# A nanobody against a bacterial DUF5666 domain-containing protein

A tryptophan on a β-strand marks this site on a bacterial DUF5666 domain-containing protein, with acidic side chains and a tyrosine-bearing loop nearby. All structures and outcomes here are computed, with no experimental check.

Target: MTRRHVWILLAGAAALAVSGAGRAHHSFQATYDEEAEPIEIEGVVKELVWRNPHSFLRVDVTEADGSVETWVLEWASINQLSEAQLTRTTLLPGQQIVASGLPPRDSGYNRLLLREVTRPSDGWAWRGRVR

Starting nanobody: EVQLVESGGGLVQPGGSLRLSCAASDYSFSLYSMGWYRQAPGKGREFVAAILRSGSTNYADSVKGRFTISRDNSKNTVYLQMNSLRAEDTAVYYCAAARAGRKSFDYWGQGTQVTVSS

Here is the predicted structure of the unmutated complex.
Amino acid sequence: MTRRHVWILLAGAAALAVSGAGRAHHSFQATYDEEAEPIEIEGVVKELVWRNPHSFLRVDVTEADGSVETWVLEWASINQLSEAQLTRTTLLPGQQIVASGLPPRDSGYNRLLLREVTRPSDGWAWRGRVR
Amino acid sequence: EVQLVESGGGLVQPGGSLRLSCAASDYSFSLYSMGWYRQAPGKGREFVAAILRSGSTNYADSVKGRFTISRDNSKNTVYLQMNSLRAEDTAVYYCAAARAGRKSFDYWGQGTQVTVSS
């Protein structure tokens, strides 16, 4: 292994978590509290990031002090979402939603592992487990 | 069902300082956003300061630069450091709490009196 491969591997291993394939399921347990009650939030879609291995839903939430903060809702792979009949245009910026999911272990982050999302305007809903 | 108990109020001269504390009875305190409101006699309850779960803070314009909100999740406590106090800061100060992602403060303490007078 060359010096460049050692440096790239160490940097890439940190970024990619070299055991990442074998630890993908465990990264959810490390990031989210699977024993906690889900949190419910209400907000406005900012962006649906449609990608693998996980899509993300960015949501603007009005907090109790009246400020707006962006939450990042971790969602499923493109394949899993497509099997549920979702597409990259299912949720569009400006749409109001209600979402629930598992809170992060570091309670300072505005993140959820998404379990349910609804759009009240037309009653559209998704419920599932992110894989 | 979180219980909130304020302390640290009292009588102070103009230009003085007080530190208010609010103890919370819920082990999930780190999942709450916390705030301080105040109510002067004959007036409505007004926003003073908030500290969100994320650590973000917000202040009423009338207290910016004089008041500092902080929290200690290990002690289930939120603080309000009040410096350069003025007569118009005289009020009952209320601690408030909201669960993560809620649009309003749903839990309130009983209040502590702050009086700024010569």

Numbering runs sequentially along each chain, without an antibody scheme. Initially, the binder's CDR2 meets target E63, D65, E69 and W71, CDR1 reaches target S107, and CDR3 lies along target E42, T62 and A64. Each trial mutates the binder and is compared with the incumbent, the best design so far.

## CDR2 between the acidic patch and the tryptophan

Trial 1 combines A50->P, S54->K and G101->D, and is predicted to be strongly deleterious. In the incumbent, A50 rests against target D65, S54 hydrogen-bonds to target E69, and G101 lies close to target E40, E42 and E63. The variant cannot be placed reliably. An aspartate among these glutamates may be repelled, though the other mutations could also be responsible.

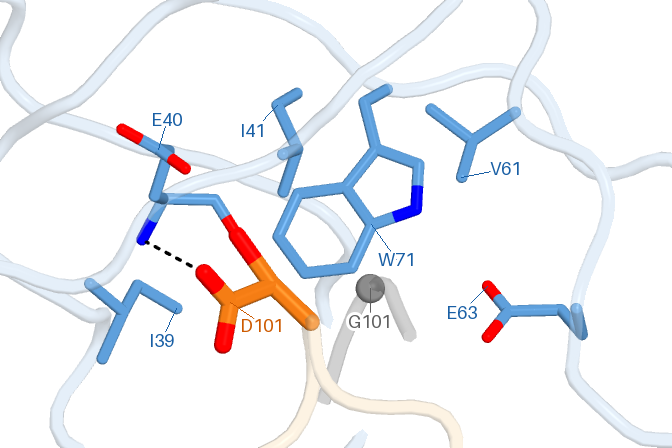
G101->D near target I41, E63 and W71, with the old side chain gray, the new one orange and target residues blue. Throughout, dashed lines are the polar contacts of just the one model drawn; only those that persist from model to model count as bonds in the text.

Trial 2, N58->K, is predicted to be neutral. The asparagine only grazes target D65, whereas lysine lies against it and hydrogen-bonds to its backbone. The added contact brings no clear gain, and the incumbent stays.

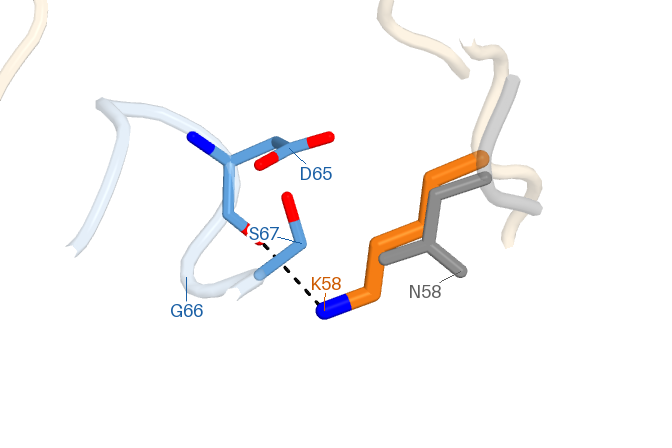
N58->K beside target D65, G66 and S67.

Trial 3, R53->Q, ranks higher and becomes the incumbent. Glutamine keeps arginine's contact with target W71 and its hydrogen bond to N110, but gives up those to the backbone of target S107 and Y109. Elsewhere, binder L31 meets target P103, and the G101 backbone bonds to target E63. The shorter side chain may let neighboring loops settle closer.

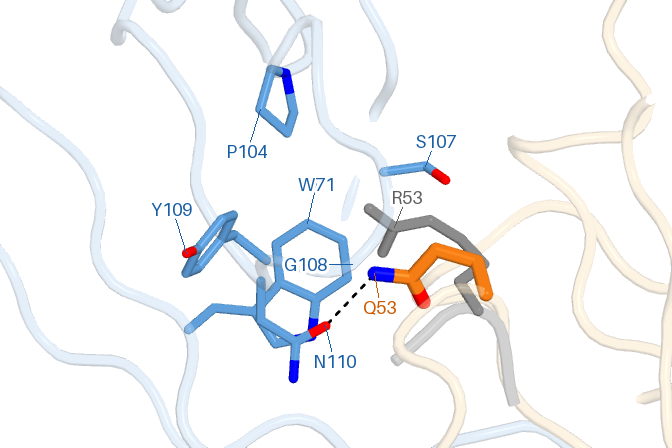
R53->Q among target W71, S107, Y109 and N110.

## CDR3 along the target's strands

Trial 4 makes L31->N, K103->H and F105->L, with a large negative predicted effect. Positions 31 and 105 largely withdraw from target P103 and A64. Histidine touches target T62 and bonds to the E63 backbone, but lacks lysine's salt bridge to target E42. Binder S54 and S56 also release target E69. Lost nonpolar contact and lost charge pairing are both plausible causes.

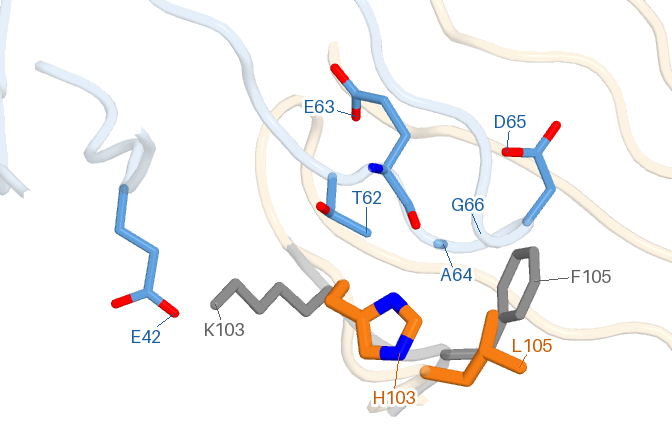
K103->H and F105->L near target E42, T62, E63 and A64.

Trial 5, G101->H, is predicted to impair binding severely. Histidine keeps glycine's backbone bond to target E63, adds another hydrogen bond there, and presses against target I41 and W71. Binder R102 gains a salt bridge to target E42. However, binder L31, L52 and Q53 lose contacts with target P103, E69 and N110, respectively. The ring apparently fills its own space at the cost of displacing the other loops.

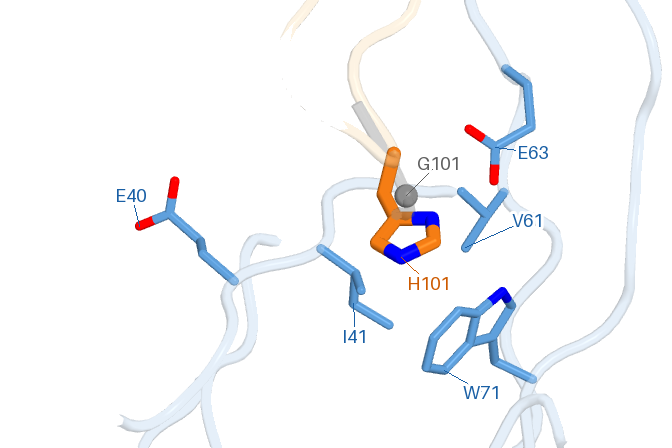
G101->H among target I41, V61, E63 and W71.

## The patch around target D65 and E69

Trial 6 brings together L52->R, Q53->Y, S56->H and K103->R, and ranks far lower. Arginine at 52 keeps leucine's contacts with target E63 and E69, adding salt bridges to D65 and E69 and a hydrogen bond to S67. Tyrosine still touches target W71 but drops the N110 bond, while R103 preserves the bridge to target E42. Binder positions 54 and 56 both lose their bonds to target E69, and framework F47 leaves target D65.

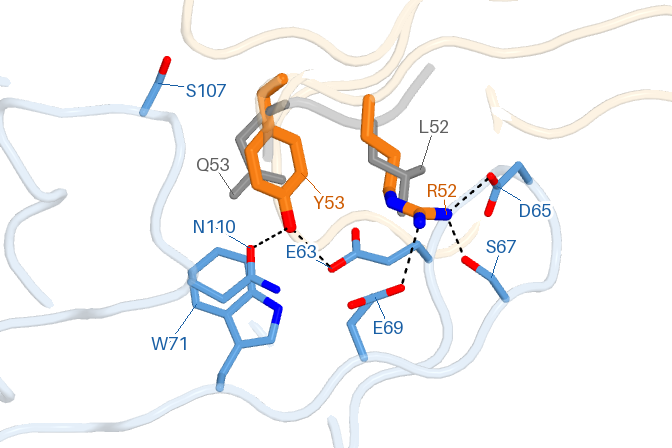
Q53->Y and L52->R with target D65, E69, W71 and N110.

Trial 7, with S30->N, L52->R, S104->A and F105->L, is also predicted to be strongly deleterious. R52 forms the same salt bridges, and binder S54 and S56 again let go of target E69. Position 30 loses its backbone bond to target S107. Position 104 loses a faint contact with target A64, which L105 still touches. Arginine may compete with the serines for E69, although neither trial tests it alone.

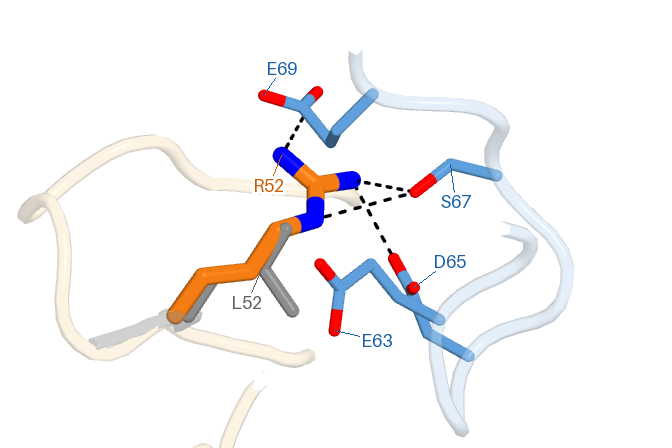
L52->R among target E63, D65, S67 and E69.

Trial 8 introduces S33->T, N58->K and S104->T. The predicted effect is positive, and all three are carried forward. K58 engages target D65 as in trial 2, while the threonines, like the serines they replace, only brush the target around E63 and A64. Binder F47 leaves target D65, and S54 and S56 lose their bonds to target E69, so those bonds are not indispensable. Since N58->K alone is neutral, the contacts leave this gain unexplained.

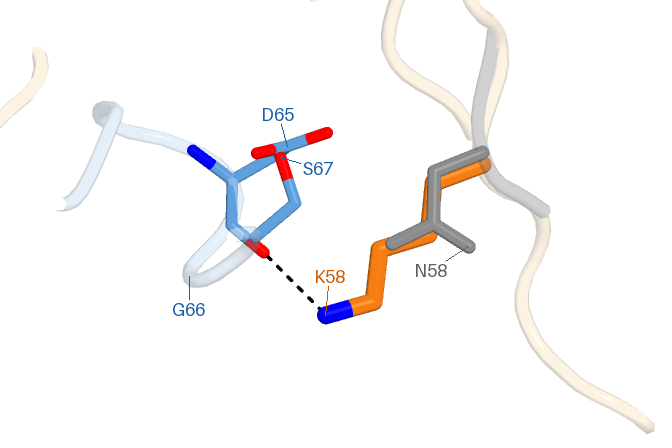
N58->K next to target D65, G66 and S67.

## The target loop from P103 to N110

Trial 9 makes S30->R, T33->S, Q53->Y and G55->R, and is predicted to be beneficial, giving a new incumbent. Where S30 only skims target S107, arginine forms a salt bridge with target D33, lies along R105 and bonds to the P104 and R105 backbone. Tyrosine gives up glutamine's bond to target N110, keeps the one to the Y109 backbone, and rests against W71 and Y109. S33 and R55 make little contact, and binder S54 and S56 regain target E69.

Arginine's reach and tyrosine's fit against aromatic neighbors are plausible sources of the gain, but neither is isolated. Y53 also appears in trial 6, so its value may depend on its surroundings.

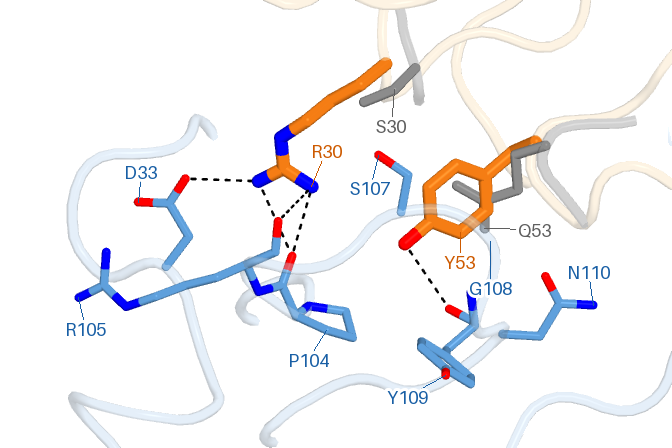
Q53->Y and S30->R with target D33, P104, R105 and Y109.

Trial 10 applies R30->S, L52->G, Y53->F and A100->P, and ranks much lower. No dependable binding mode emerges. Serine is too short to replace the bridge to target D33, and glycine removes the side chain lying across target E63, D65 and E69. Phenylalanine keeps a ring but loses the hydroxyl, and proline constrains the backbone where A100 touches target W71. Any of these could contribute.

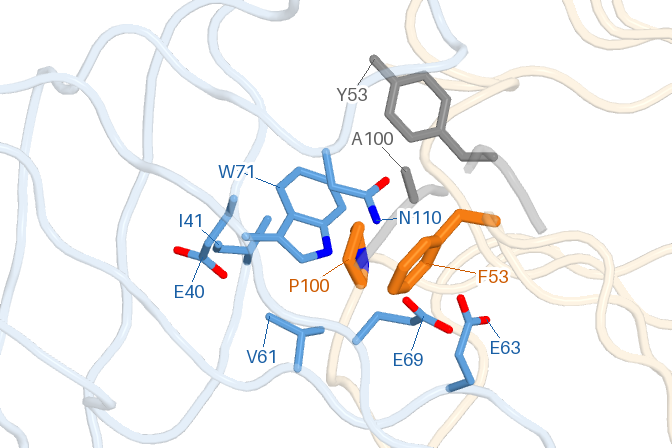
Y53->F and A100->P near target I41, E63, W71 and N110.

In trial 11, R30->G, Y53->V, R55->S and F105->M are predicted to impair binding greatly. The complex is too uncertain to read contacts from. Besides the arginine that reaches target D33, the mutations remove the rings against target W71, Y109 and A64, which probably matters more than R55's glancing contact with target S107.

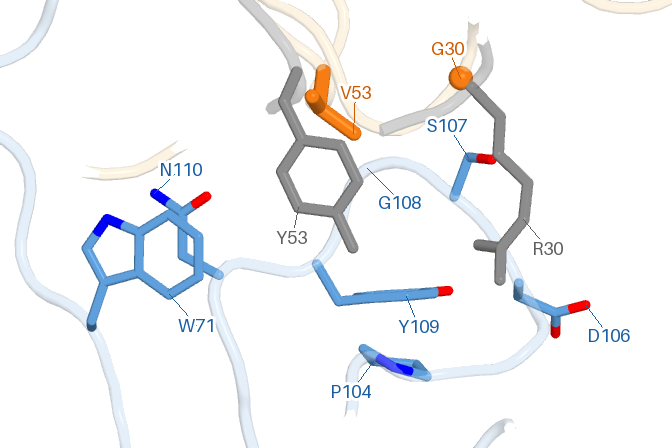
Y53->V and R30->G laid onto the incumbent's pose, near target W71, P104, S107 and Y109.

## CDR3 and CDR2 around target W71

Trial 12 combines Y53->I, R99->V, R102->Y and T104->I, and the predicted effect is strongly negative. The variant's placement is unresolved. Valine cannot keep R99's salt bridge to target E37, and isoleucine may fit target W71 and Y109 less well than a flat ring. R102 bonds to target A64 through the backbone and T104 hardly reaches it, but losing another positive charge may hurt on this acidic surface.

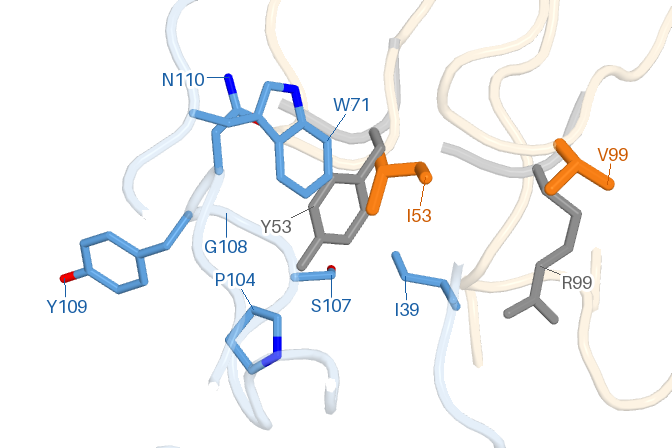
Y53->I and R99->V near target I39, W71 and Y109.

Trial 13, comprising R99->E, A100->G, K103->I and F105->L, ranks far below the incumbent. Again there is no trustworthy complex. Glutamate puts a like charge where arginine pairs with target E37, and the other mutations alter the side chains touching target W71, T62 and A64. Repulsion is a reasonable but unconfirmed explanation.

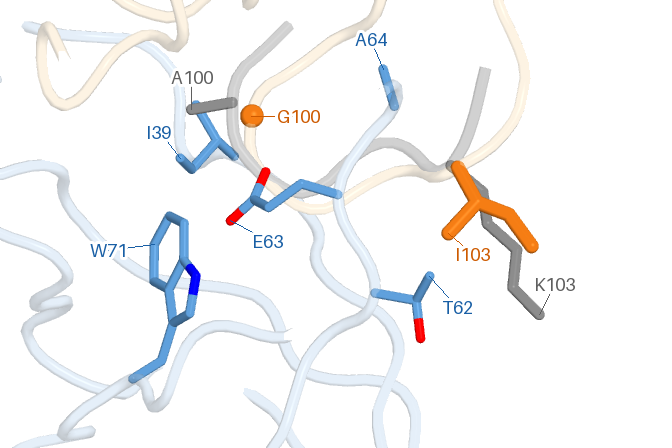
K103->I and A100->G near target T62, A64 and W71.

Trial 14, Y53->N, is predicted to be deleterious. Asparagine hydrogen-bonds to target N110 and the S107 backbone, but gives up tyrosine's contacts with W71 and Y109. Binder R30 gains contact with target S107, while R99 loses its bridge to target E37. This single mutation suggests that a small polar group cannot make up for the ring's broad contact.

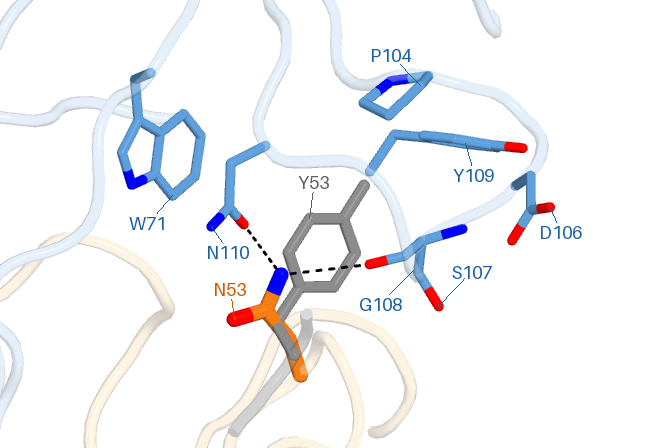
Y53->N among target W71, S107, Y109 and N110.

Trial 15 makes S54->P, S56->I and G101->S, and is predicted to weaken binding sharply. The variant has no well-defined position on the target. Both hydroxyls that bond to target E69 are gone, and even serine may crowd position 101, whose backbone bonds to target E63. These effects cannot be separated.

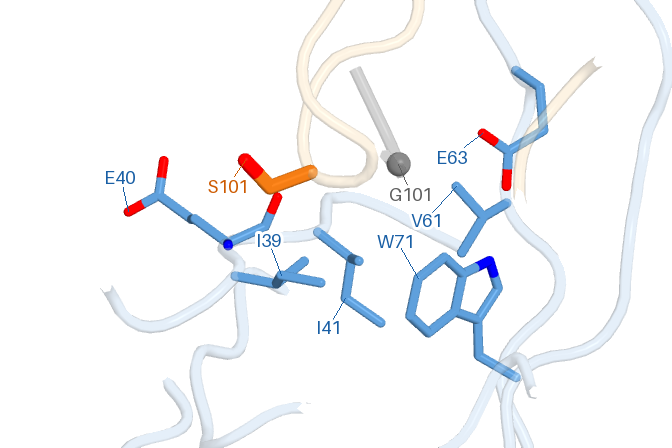
G101->S laid onto the incumbent's pose, near target I41, V61, E63 and W71.

## The whole interface

The best design is that of trial 9, which ranks far above the start and has a confidently predicted interface. Its net mutations are S30->R, R53->Y, G55->R, N58->K and S104->T.

Final nanobody: EVQLVESGGGLVQPGGSLRLSCAASDYSFRLYSMGWYRQAPGKGREFVAAILYSRSTKYADSVKGRFTISRDNSKNTVYLQMNSLRAEDTAVYYCAAARAGRKTFDYWGQGTQVTVSS

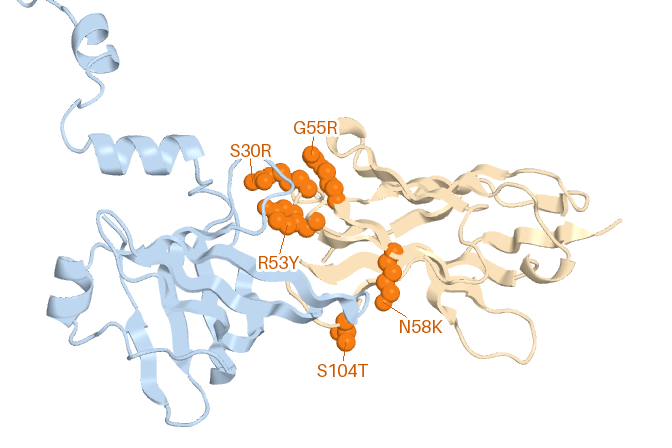
The final complex, with the target pale blue, the binder pale orange and side chains that differ from the start as orange spheres.

The predictions favor tyrosine over asparagine at binder position 53, against target W71 and Y109, and glycine at 101, beside target E63. Support for other positions comes mainly from combined mutations. It points to long, positive side chains at 30 and 99 for target D33 and E37, and small hydroxyls at 54 and 56 for target E69. Nonpolar contact comes from binder L31, L52, A100 and F105, against target P103, the acidic patch, W71 and A64, respectively. Binder K58 and K103 rest against target D65 and T62.

The predictions disfavor bulk at 101, and designs with acidic residues in CDR3, prolines in the contacting loops or arginine at 52 all rank poorly. On this acidic target, a new salt bridge or hydrogen bond appears to count for less than keeping all three loops seated together.